Biochemist: What surface does this nanobody cover on its target, a GIY-YIG domain-containing protein from Blastococcus sp. DSM 46786?

Structural biologist: A largely helical patch mixing hydrophobic and acidic side chains, bordered by loops. All structures and binding outcomes here come from computation, not measurement.

Biochemist: The target sequence is MRCVEVVGIDARLTFEVRHRISWNPRFRRYELSPELVAGPGVYRIVLWPNVFYVGEGKDLAARIRGHLRRKGSRTSPVRLALDRARAAGGDERDLGQVEVVSMTATADQLQPTADYELLEFVPVTRALLPDNVYTRLTIEGLALAVSVEMWPSGRCLNRLTRDGEGMRYLK

The starting nanobody is DVQLVESGGGVVQPGGSLRLSCVASGYTGIFFLMGWYRQAPGKEREKVAHILIHGFTVYADSAKGRFTISRDESKNTVYLQMNSLRPEDTAAYYCRAFLALTRTNYWGQGTLVTVSS

Structure prediction before any mutation:
Amino acid sequence: MRCVEVVGIDARLTFEVRHRISWNPRFRRYELSPELVAGPGVYRIVLWPNVFYVGEGKDLAARIRGHLRRKGSRTSPVRLALDRARAAGGDERDLGQVEVVSMTATADQLQPTADYELLEFVPVTRALLPDNVYTRLTIEGLALAVSVEMWPSGRCLNRLTRDGEGMRYLK
Amino acid sequence: DVQLVESGGGVVQPGGSLRLSCVASGYTGIFFLMGWYRQAPGKEREKVAHILIHGFTVYADSAKGRFTISRDESKNTVYLQMNSLRPEDTAAYYCRAFLALTRTNYWGQGTLVTVSS
């Protein structure tokens, strides 16, 4: 399940597995292997067998590490789900994975601008580069949609907010 | 067997308001996009408003400031609140839902909005 064609254009979403999530009992923390490389992008965290969270940021390493720490009342639903999986007897050496999500146009689409206007969400998203916030929001929305559609019995950890109210950080 | 059913159309005077509803059935997830389109007699169908899976909205210029798209907590019902209606808003209004994975569009049968003195 590594490629999905994008709405209204011949483009491809790719979910590339980059890291495994494990529990380190010596230091009592969750760890990624191999370690994250910093940079902007879109990610999907999958906890076995079908729990997921989709996010974006200008610093993926910081975002994903933040999901793995306890922060009192601000603790990520990803961290809480990991804790529940361990308590339920999950394999501490392989609790889930982190995937980086990217989008590429097909070879016959040399200009992404018209195709992204069909999504009508990101009118300034004319580049497929992850350092553009509107590009990341488009890819994040598509990755969420694909994940929900692919796993109808799965558990989405994202809290989807109503139109216009703090949506990115109130998920 | 996804079905979209619109309601809330009717006849209203200029300056009035209407709220359209669209209920999706036959799908238990959340669509990538739900939205409203309209078609006046003799014209091409045009976008009015979209709401995306993560809550972002897009409006046609003709709708900005007057119309508001929103979604219920279940995510299977979408609304269009139309305020300050004008005669040029007279059209059949259609609900659209879109699945990203299969690139499938679903359309409702439409609900008629008439704005006249």
């Amino acid at each position: 399940m590594r490629c999905v064609e994008v709405v209204g254009i011949d483009a491809r979403l790719t979910f590339e597995v980059r890291h495994r999530i494990s529990w380190n009992p010596r230091f009592r923390r969750y760890e990624l292997s191999p370690e994250l490389v910093a940079g902007p992008g879109v990610y999907r965290i999958v906890l076995w067998p079908n729990v997921f969270y989709v996010g974006e940021g200008k610093d993926l390493a910081a975002r994903i590490r933040g999901h793995l720490r306890r922060k009192g009342s601000r603790t990520s639903p990803v961290r809480l789900a990991l804790d529940r999986a361990r308590a339920a007897g999950g394999d501490e050496r392989d609790l889930g994975q982190v995937e980086v999500v990217s989008m590429t146009a097909t070879a016959d689409q040399l200009q992404p601008t018209a195709d992204y206007e069909l999504l009508e969400f990101v009118p300034v998203t004319r580049a497929l580069l992850p350092d553009n916030v509107y590009t990341r929001l488009t890819i994040e929305g598509l990755a969420l949609a694909v994940s929900v559609e692919m796993w109808p019995s799965g558990r989405c950890l994202n809290r989807l907010t109503r139109d216009g109210e703090g949506m990115r950080y109130l998920k | 067997d996804v079905q979209l059913v619109e309601s809330g159309g009717g006849v209203v005077q200029p300056g009035g308001s209407l709220r359209l509803s669209c209920v999706a059935s036959g799908y238990t997830g959340i669509f990538f996009l739900m939205g409203w389109y309209r078609q006046a007699p003799g014209k091409e169908r045009e976008k009015v408003a979209h709401i995306l899976i993560h809550g972002f909205t897009v409006y046609a210029d003709s709708a900005k400031g007057r119309f508001t798209i929103s979604r219920d907590e279940s995510k299977n019902t979408v609304y269009l609140q139309m305020n300050s209606l004008r005669p040029e808003d007279t059209a059949a209004y259609y609900c659209r839902a879109f699945l990203a994975l299969t690139r499938t569009n679903y359309w409702g049968q439409g609900t008629l909005v008439t704005v006249s003195s």

Numbering is sequential along each chain, and mutations are always in the binder. The first round is Leu101Lys in CDR3. Leu101 rests against target Glu149 and Met150, and its backbone hydrogen-bonds to Glu149. What does this do to affinity?

Structural biologist: It is predicted to lower it sharply, leaving no reliable pose. Despite the nearby glutamate, a charged side chain probably suits this hydrophobic contact poorly.

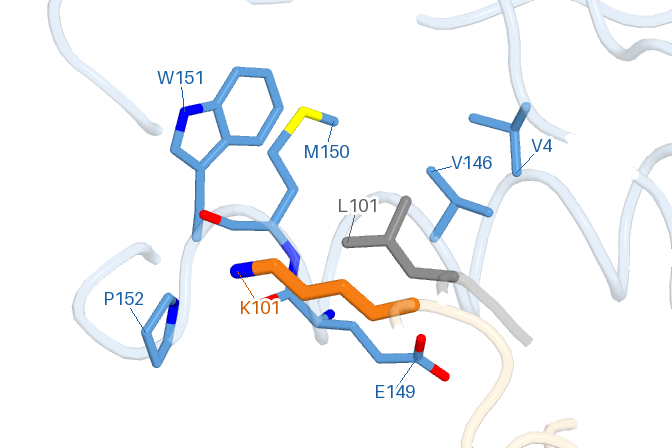
Leu101Lys overlaid on the earlier pose near target Glu149 and Met150, with the old side chain gray, the new one orange and target residues blue. Each close-up shows one of several predicted models, with close polar atoms joined by dashes; the text goes by what most predictions agree on, which may be fewer bonds.

Biochemist: Would you expect Leu101Trp, at that same contact, to destabilise the complex?

Structural biologist: Yes, severely, and the model cannot place the binder confidently. Tryptophan is hydrophobic but bulky, so leucine's size and shape probably matter too.

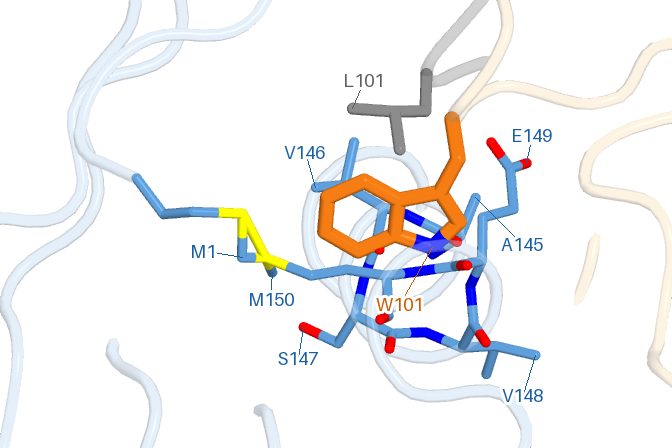
Leu101Trp overlaid on the earlier pose near target Val146, Glu149 and Met150.

Biochemist: Ile30 in CDR1 touches target Leu160, while Phe98 in CDR3 has no steady partner. With Ile30Tyr and Phe98Val, would binding get stronger?

Structural biologist: No, it is predicted to weaken greatly, with no dependable pose. Tyrosine might crowd Leu160, or valine might alter the loop's support; the pair cannot be separated.

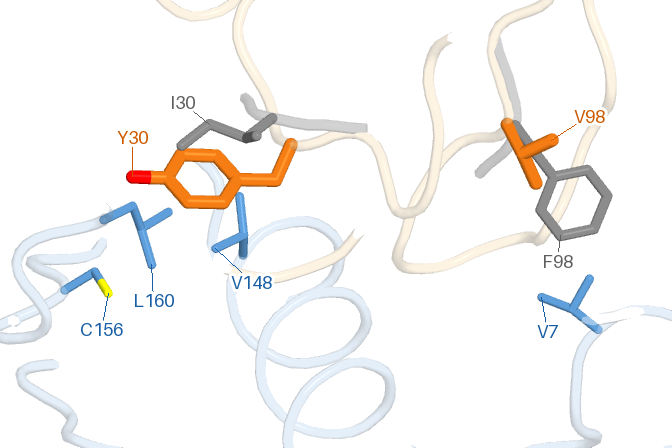
Ile30Tyr and Phe98Val overlaid on the earlier pose near target Val7, Val148 and Leu160.

Biochemist: In CDR3, Ala100's backbone hydrogen-bonds to target Glu149, and Arg103 forms a salt bridge with target Asp10. Is Ala100Arg with Arg103Tyr a stronger binder than the working design?

Structural biologist: No, far weaker by prediction, and its placement is uncertain. Arginine may not fit where alanine sits, and tyrosine cannot form the salt bridge. Either could contribute.

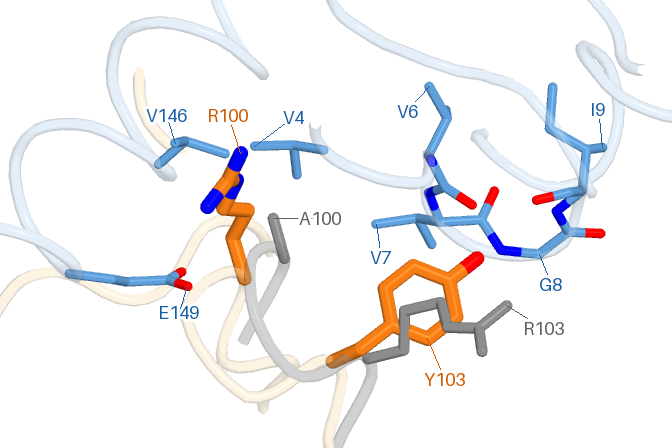
Ala100Arg and Arg103Tyr overlaid on the earlier pose near target Val6, Ile9 and Glu149.

Biochemist: Phe32 in CDR1 covers target Gly141, Leu142 and Ala145, and Leu99 in CDR3 leans on target Glu149. Can Phe32Val with Leu99Phe out-bind the working design?

Structural biologist: No, it falls far short in the predictions, without a trustworthy pose. Valine may leave the helix uncovered, or the added ring may crowd Glu149.

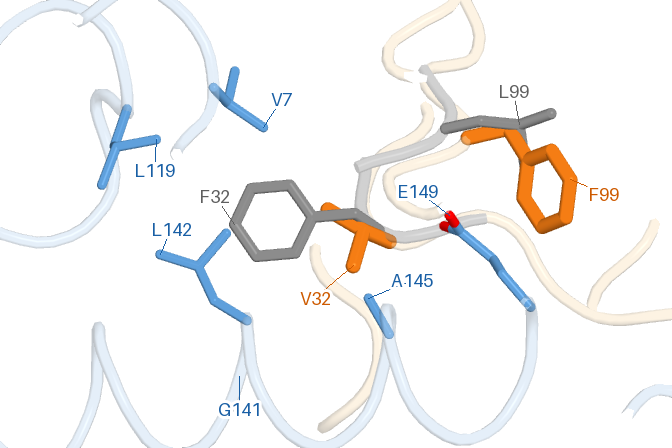
Phe32Val and Leu99Phe overlaid on the earlier pose near target Gly141, Leu142, Ala145 and Glu149.

Biochemist: Phe56 in CDR2 contacts target Phe121 and Leu137. What is the expected outcome of Phe56His together with Arg103His, at the Asp10 salt bridge?

Structural biologist: Probably diminished binding. His103 touches and hydrogen-bonds to target Asp10 and Ile9, the latter through its backbone. But His56 has no steady contact, the pose shifts, and binder Leu52 leaves Phe121. Lost hydrophobic packing may outweigh the new bonds.

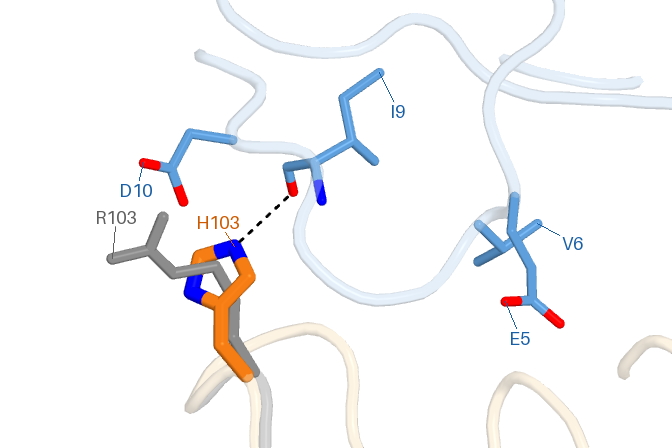
Arg103His beside target Ile9 and Asp10.

Biochemist: What do Phe32His, over the target helix, and Leu52Tyr, at CDR2's contact with target Phe121, do to affinity?

Structural biologist: They lower predicted affinity steeply, and no convincing pose emerges. Both put polar groups into hydrophobic contacts. Each replacement of Phe32 has come with another mutation, so its importance remains an inference.

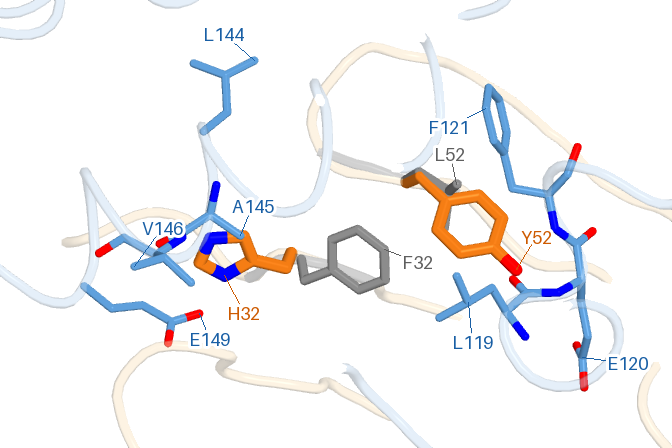
Phe32His and Leu52Tyr overlaid on the earlier pose near target Phe121, Leu144 and Ala145.

Biochemist: Tyr27 in CDR1 only grazes target Val148 and Glu149. Would you expect Tyr27His to destabilise the complex?

Structural biologist: Yes, it is likely much destabilised, with no reliable pose. Such slight contacts don't explain that; perhaps tyrosine supports the shape of CDR1.

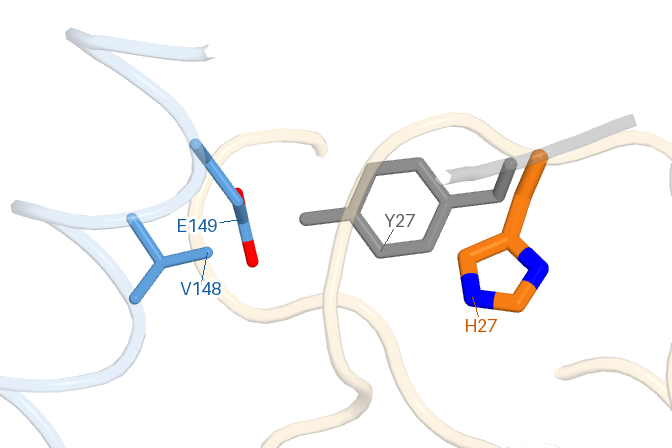
Tyr27His beside target Val148 and Glu149.

Biochemist: His54 in CDR2 hydrogen-bonds to the backbone of target Leu137 and lies against Gly141. With His54Asn plus Leu101Lys at the Met150 contact, would binding get stronger?

Structural biologist: No, modelled binding weakens greatly and the pose is unresolved. Leu101Lys did that alone, so this says little about asparagine.

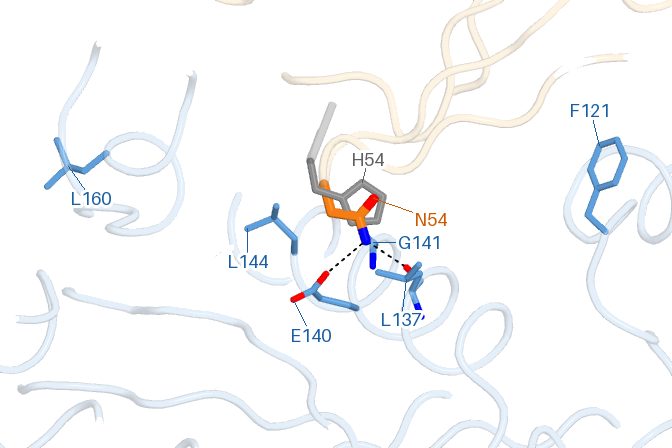
His54Asn beside target Leu137, Glu140 and Gly141.

Biochemist: Val58 in CDR2 touches target Phe121. Is Val58Ile a stronger binder than the working design?

Structural biologist: No, it is predicted to be equivalent and is not kept. The pose shifts and Ile58 meets target Tyr116, while the Leu52 contact with Phe121 and the Arg103 salt bridge disappear. Gains and losses may cancel.

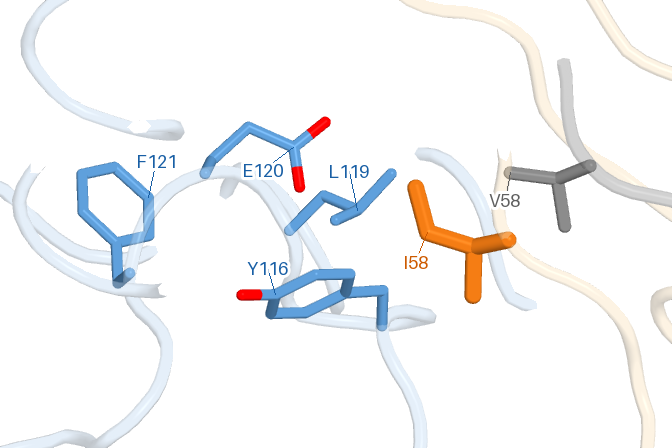
Val58Ile beside target Tyr116 and Phe121.

Biochemist: Leu33 in CDR1 has no steady target contact, and Gly55 in CDR2 just brushes target Met167. Can Leu33Tyr with Gly55Ile out-bind the working design?

Structural biologist: No, it is computed to fall well short, with no credible placement. The old contacts offer little explanation, though either larger side chain could distort its loop.

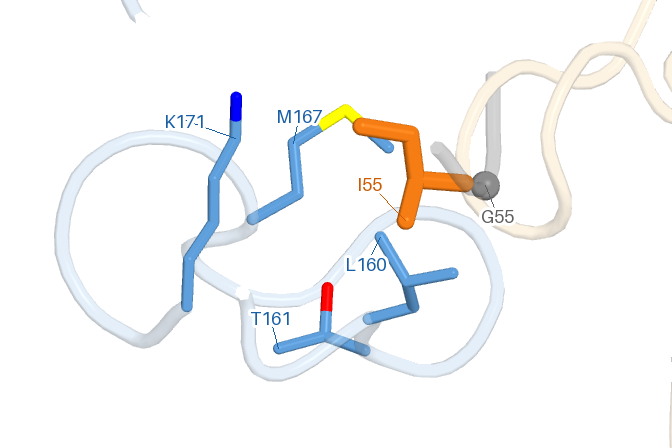
Gly55Ile overlaid on the earlier pose near target Leu160, Thr161 and Met167.

Biochemist: What is the expected outcome of Ile30Met, against target Leu160, combined with His54Asn, by target Leu137 and Gly141?

Structural biologist: Probably improved binding, and both mutations enter the working design. Met30 still touches Leu160. Asn54 keeps histidine's contacts, adds a hydrogen bond to target Glu140 and reaches target Tyr169. Its compact amide plausibly suits that polar spot, though methionine may share the credit. The gain comes despite losing the Leu52 contact with Phe121 and the Arg103 salt bridge.

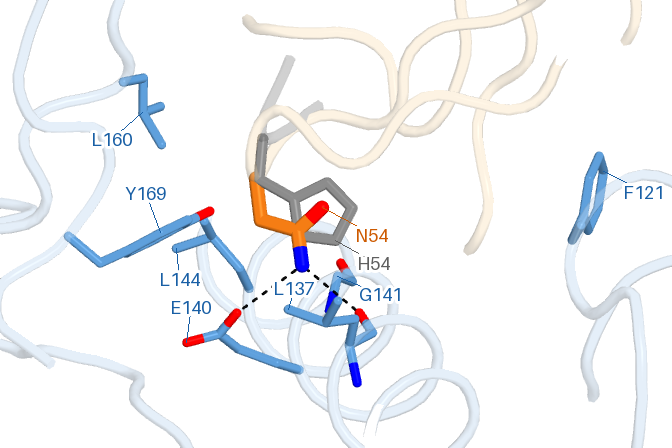
His54Asn beside target Leu137, Glu140, Gly141 and Tyr169.

Biochemist: His50 in CDR2 now rests on target Phe121. What does His50Arg do to affinity?

Structural biologist: Nothing meaningful; predicted affinity holds steady, so His50 stays. Arg50 forms salt bridges with target Glu117 and Glu120 instead. Those may only repay the lost packing and the cost of stripping water from the charges.

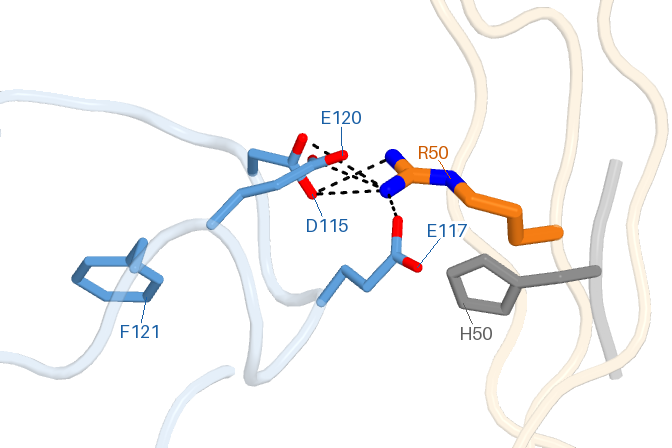
His50Arg beside target Glu117, Glu120 and Phe121.

Biochemist: Phe98 also touches target Phe121 in the working design. Would you expect Phe98Lys to destabilise the complex?

Structural biologist: No, the complex is likely stabilised, and Lys98 is carried forward. It has no steady target contact itself, but the pose shifts: binder Ala100 settles against target Ala145, Arg103 regains its salt bridge with Asp10, and His50 leaves Phe121. The benefit seems indirect, perhaps from better seating of CDR3.

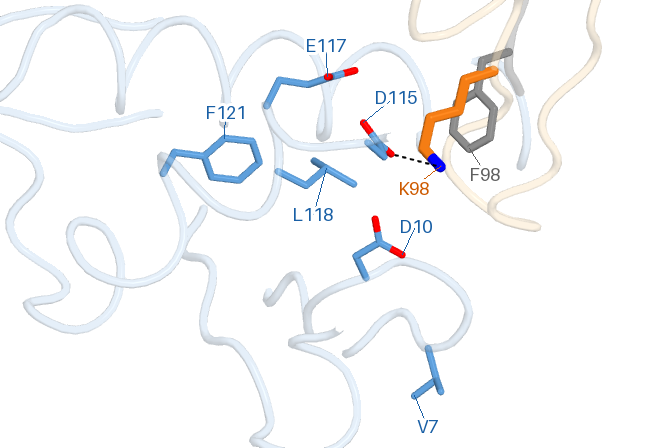
Phe98Lys with target Asp10, Glu117, Leu118 and Phe121.

Biochemist: Ile51 in CDR2 has no steady partner, and Thr102 in CDR3 skims target Glu149. With Ile51Asn and Thr102Glu, would binding get stronger?

Structural biologist: No, modelled binding stays about the same, so neither is kept. Asn51 also lacks a partner, and Glu102 only grazes target Val7. A shifted pose brings binder Leu33, Asn54 and Val58 against target Leu118, Glu140 and Phe121 respectively, apparently without net benefit.

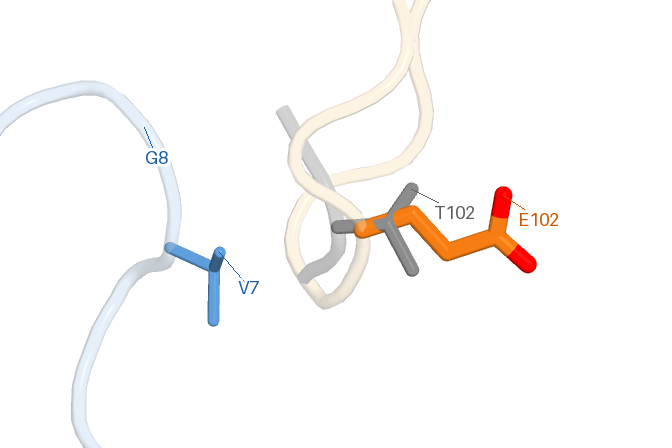
Thr102Glu beside target Val7 and Gly8.

Biochemist: Leu33 still has no steady target contact. Is Leu33Met a stronger binder than the working design?

Structural biologist: No, equivalent by prediction, so leucine stays. As the pose shifts, binder Met33, Phe32 and His50 all meet target Phe121, and framework Tyr37 hydrogen-bonds to target Glu120. Again, extra contact on this flank seems to buy little.

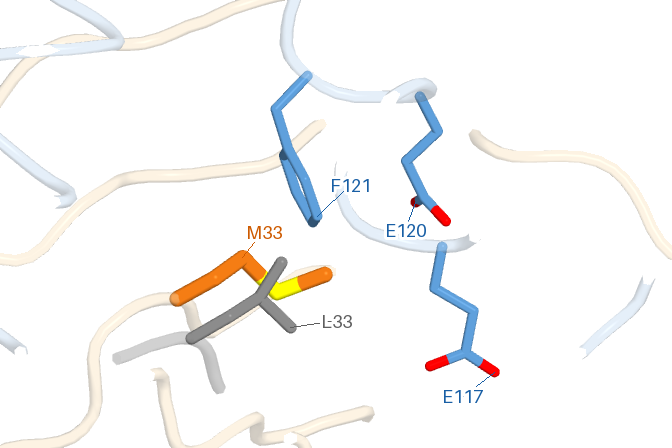
Leu33Met beside target Glu117, Glu120 and Phe121.

Biochemist: Can Gly55Pro, where glycine brushes target Met167, out-bind the working design?

Structural biologist: No, the predictions show a tie, and glycine stays. Pro55 has no steady contact, and a shift in pose moves binder Met30 from target Leu160 to Tyr169. The loop apparently tolerates a rigid residue here without profiting.

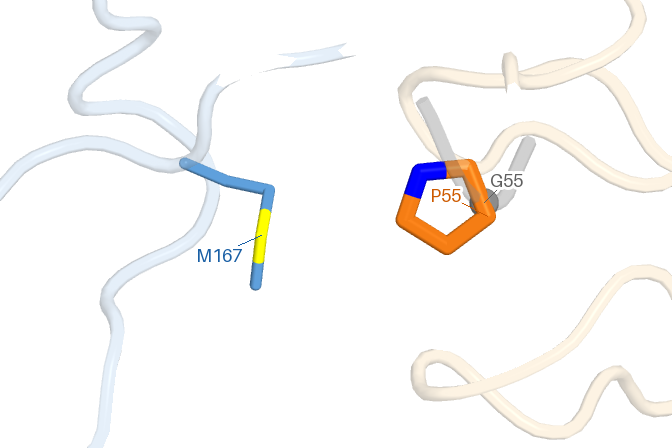
Gly55Pro beside target Met167.

Biochemist: Which design is best overall?

Structural biologist: The one carrying Ile30Met, His54Asn and Phe98Lys. It is predicted to bind far better than the start, with a confidently modelled interface.

Its sequence is DVQLVESGGGVVQPGGSLRLSCVASGYTGMFFLMGWYRQAPGKEREKVAHILINGFTVYADSAKGRFTISRDESKNTVYLQMNSLRPEDTAAYYCRAKLALTRTNYWGQGTLVTVSS

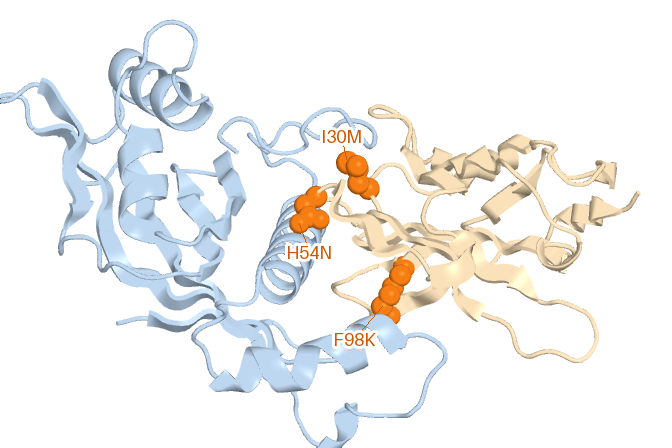
The whole final complex, with the target pale blue, the binder pale orange and side chains that differ from the start as orange spheres.

Biochemist: So what does this target want from a binder?

Structural biologist: The predictions favor hydrophobic cover along the helix from target Leu137 to Met150. Binder Phe32 and Ile53 lie over Gly141 and Ala145, whose small size lets larger side chains approach closely. Binder Phe56 meets target Tyr134 and Leu137. In CDR3, Leu99 leans on target Glu149, little Ala100 fits against Ala145, and Leu101 nestles among target Val6, Val146, Glu149 and Met150.

Polar contacts complete the fit: the backbones of Ala100 and Leu101 bond to Glu149, and Asn54's amide suits target Glu140 and the Leu137 backbone. At the edges, flexible Met30 touches target Leu160, framework Glu73 touches target Thr161, and Arg103 pairs with target Asp10, although that bridge comes and goes. Position 98 does better with lysine than phenylalanine, even without a steady contact.

The predictions argue against lysine or tryptophan at 101 and histidine at 27. From paired mutations only, they also caution against replacing the phenylalanines at 32 and 56 or enlarging Ala100. Extra contacts around target Glu117, Glu120 and Phe121 bring no predicted gain, so they favor keeping the binder well seated on the helix from Leu137 to Met150.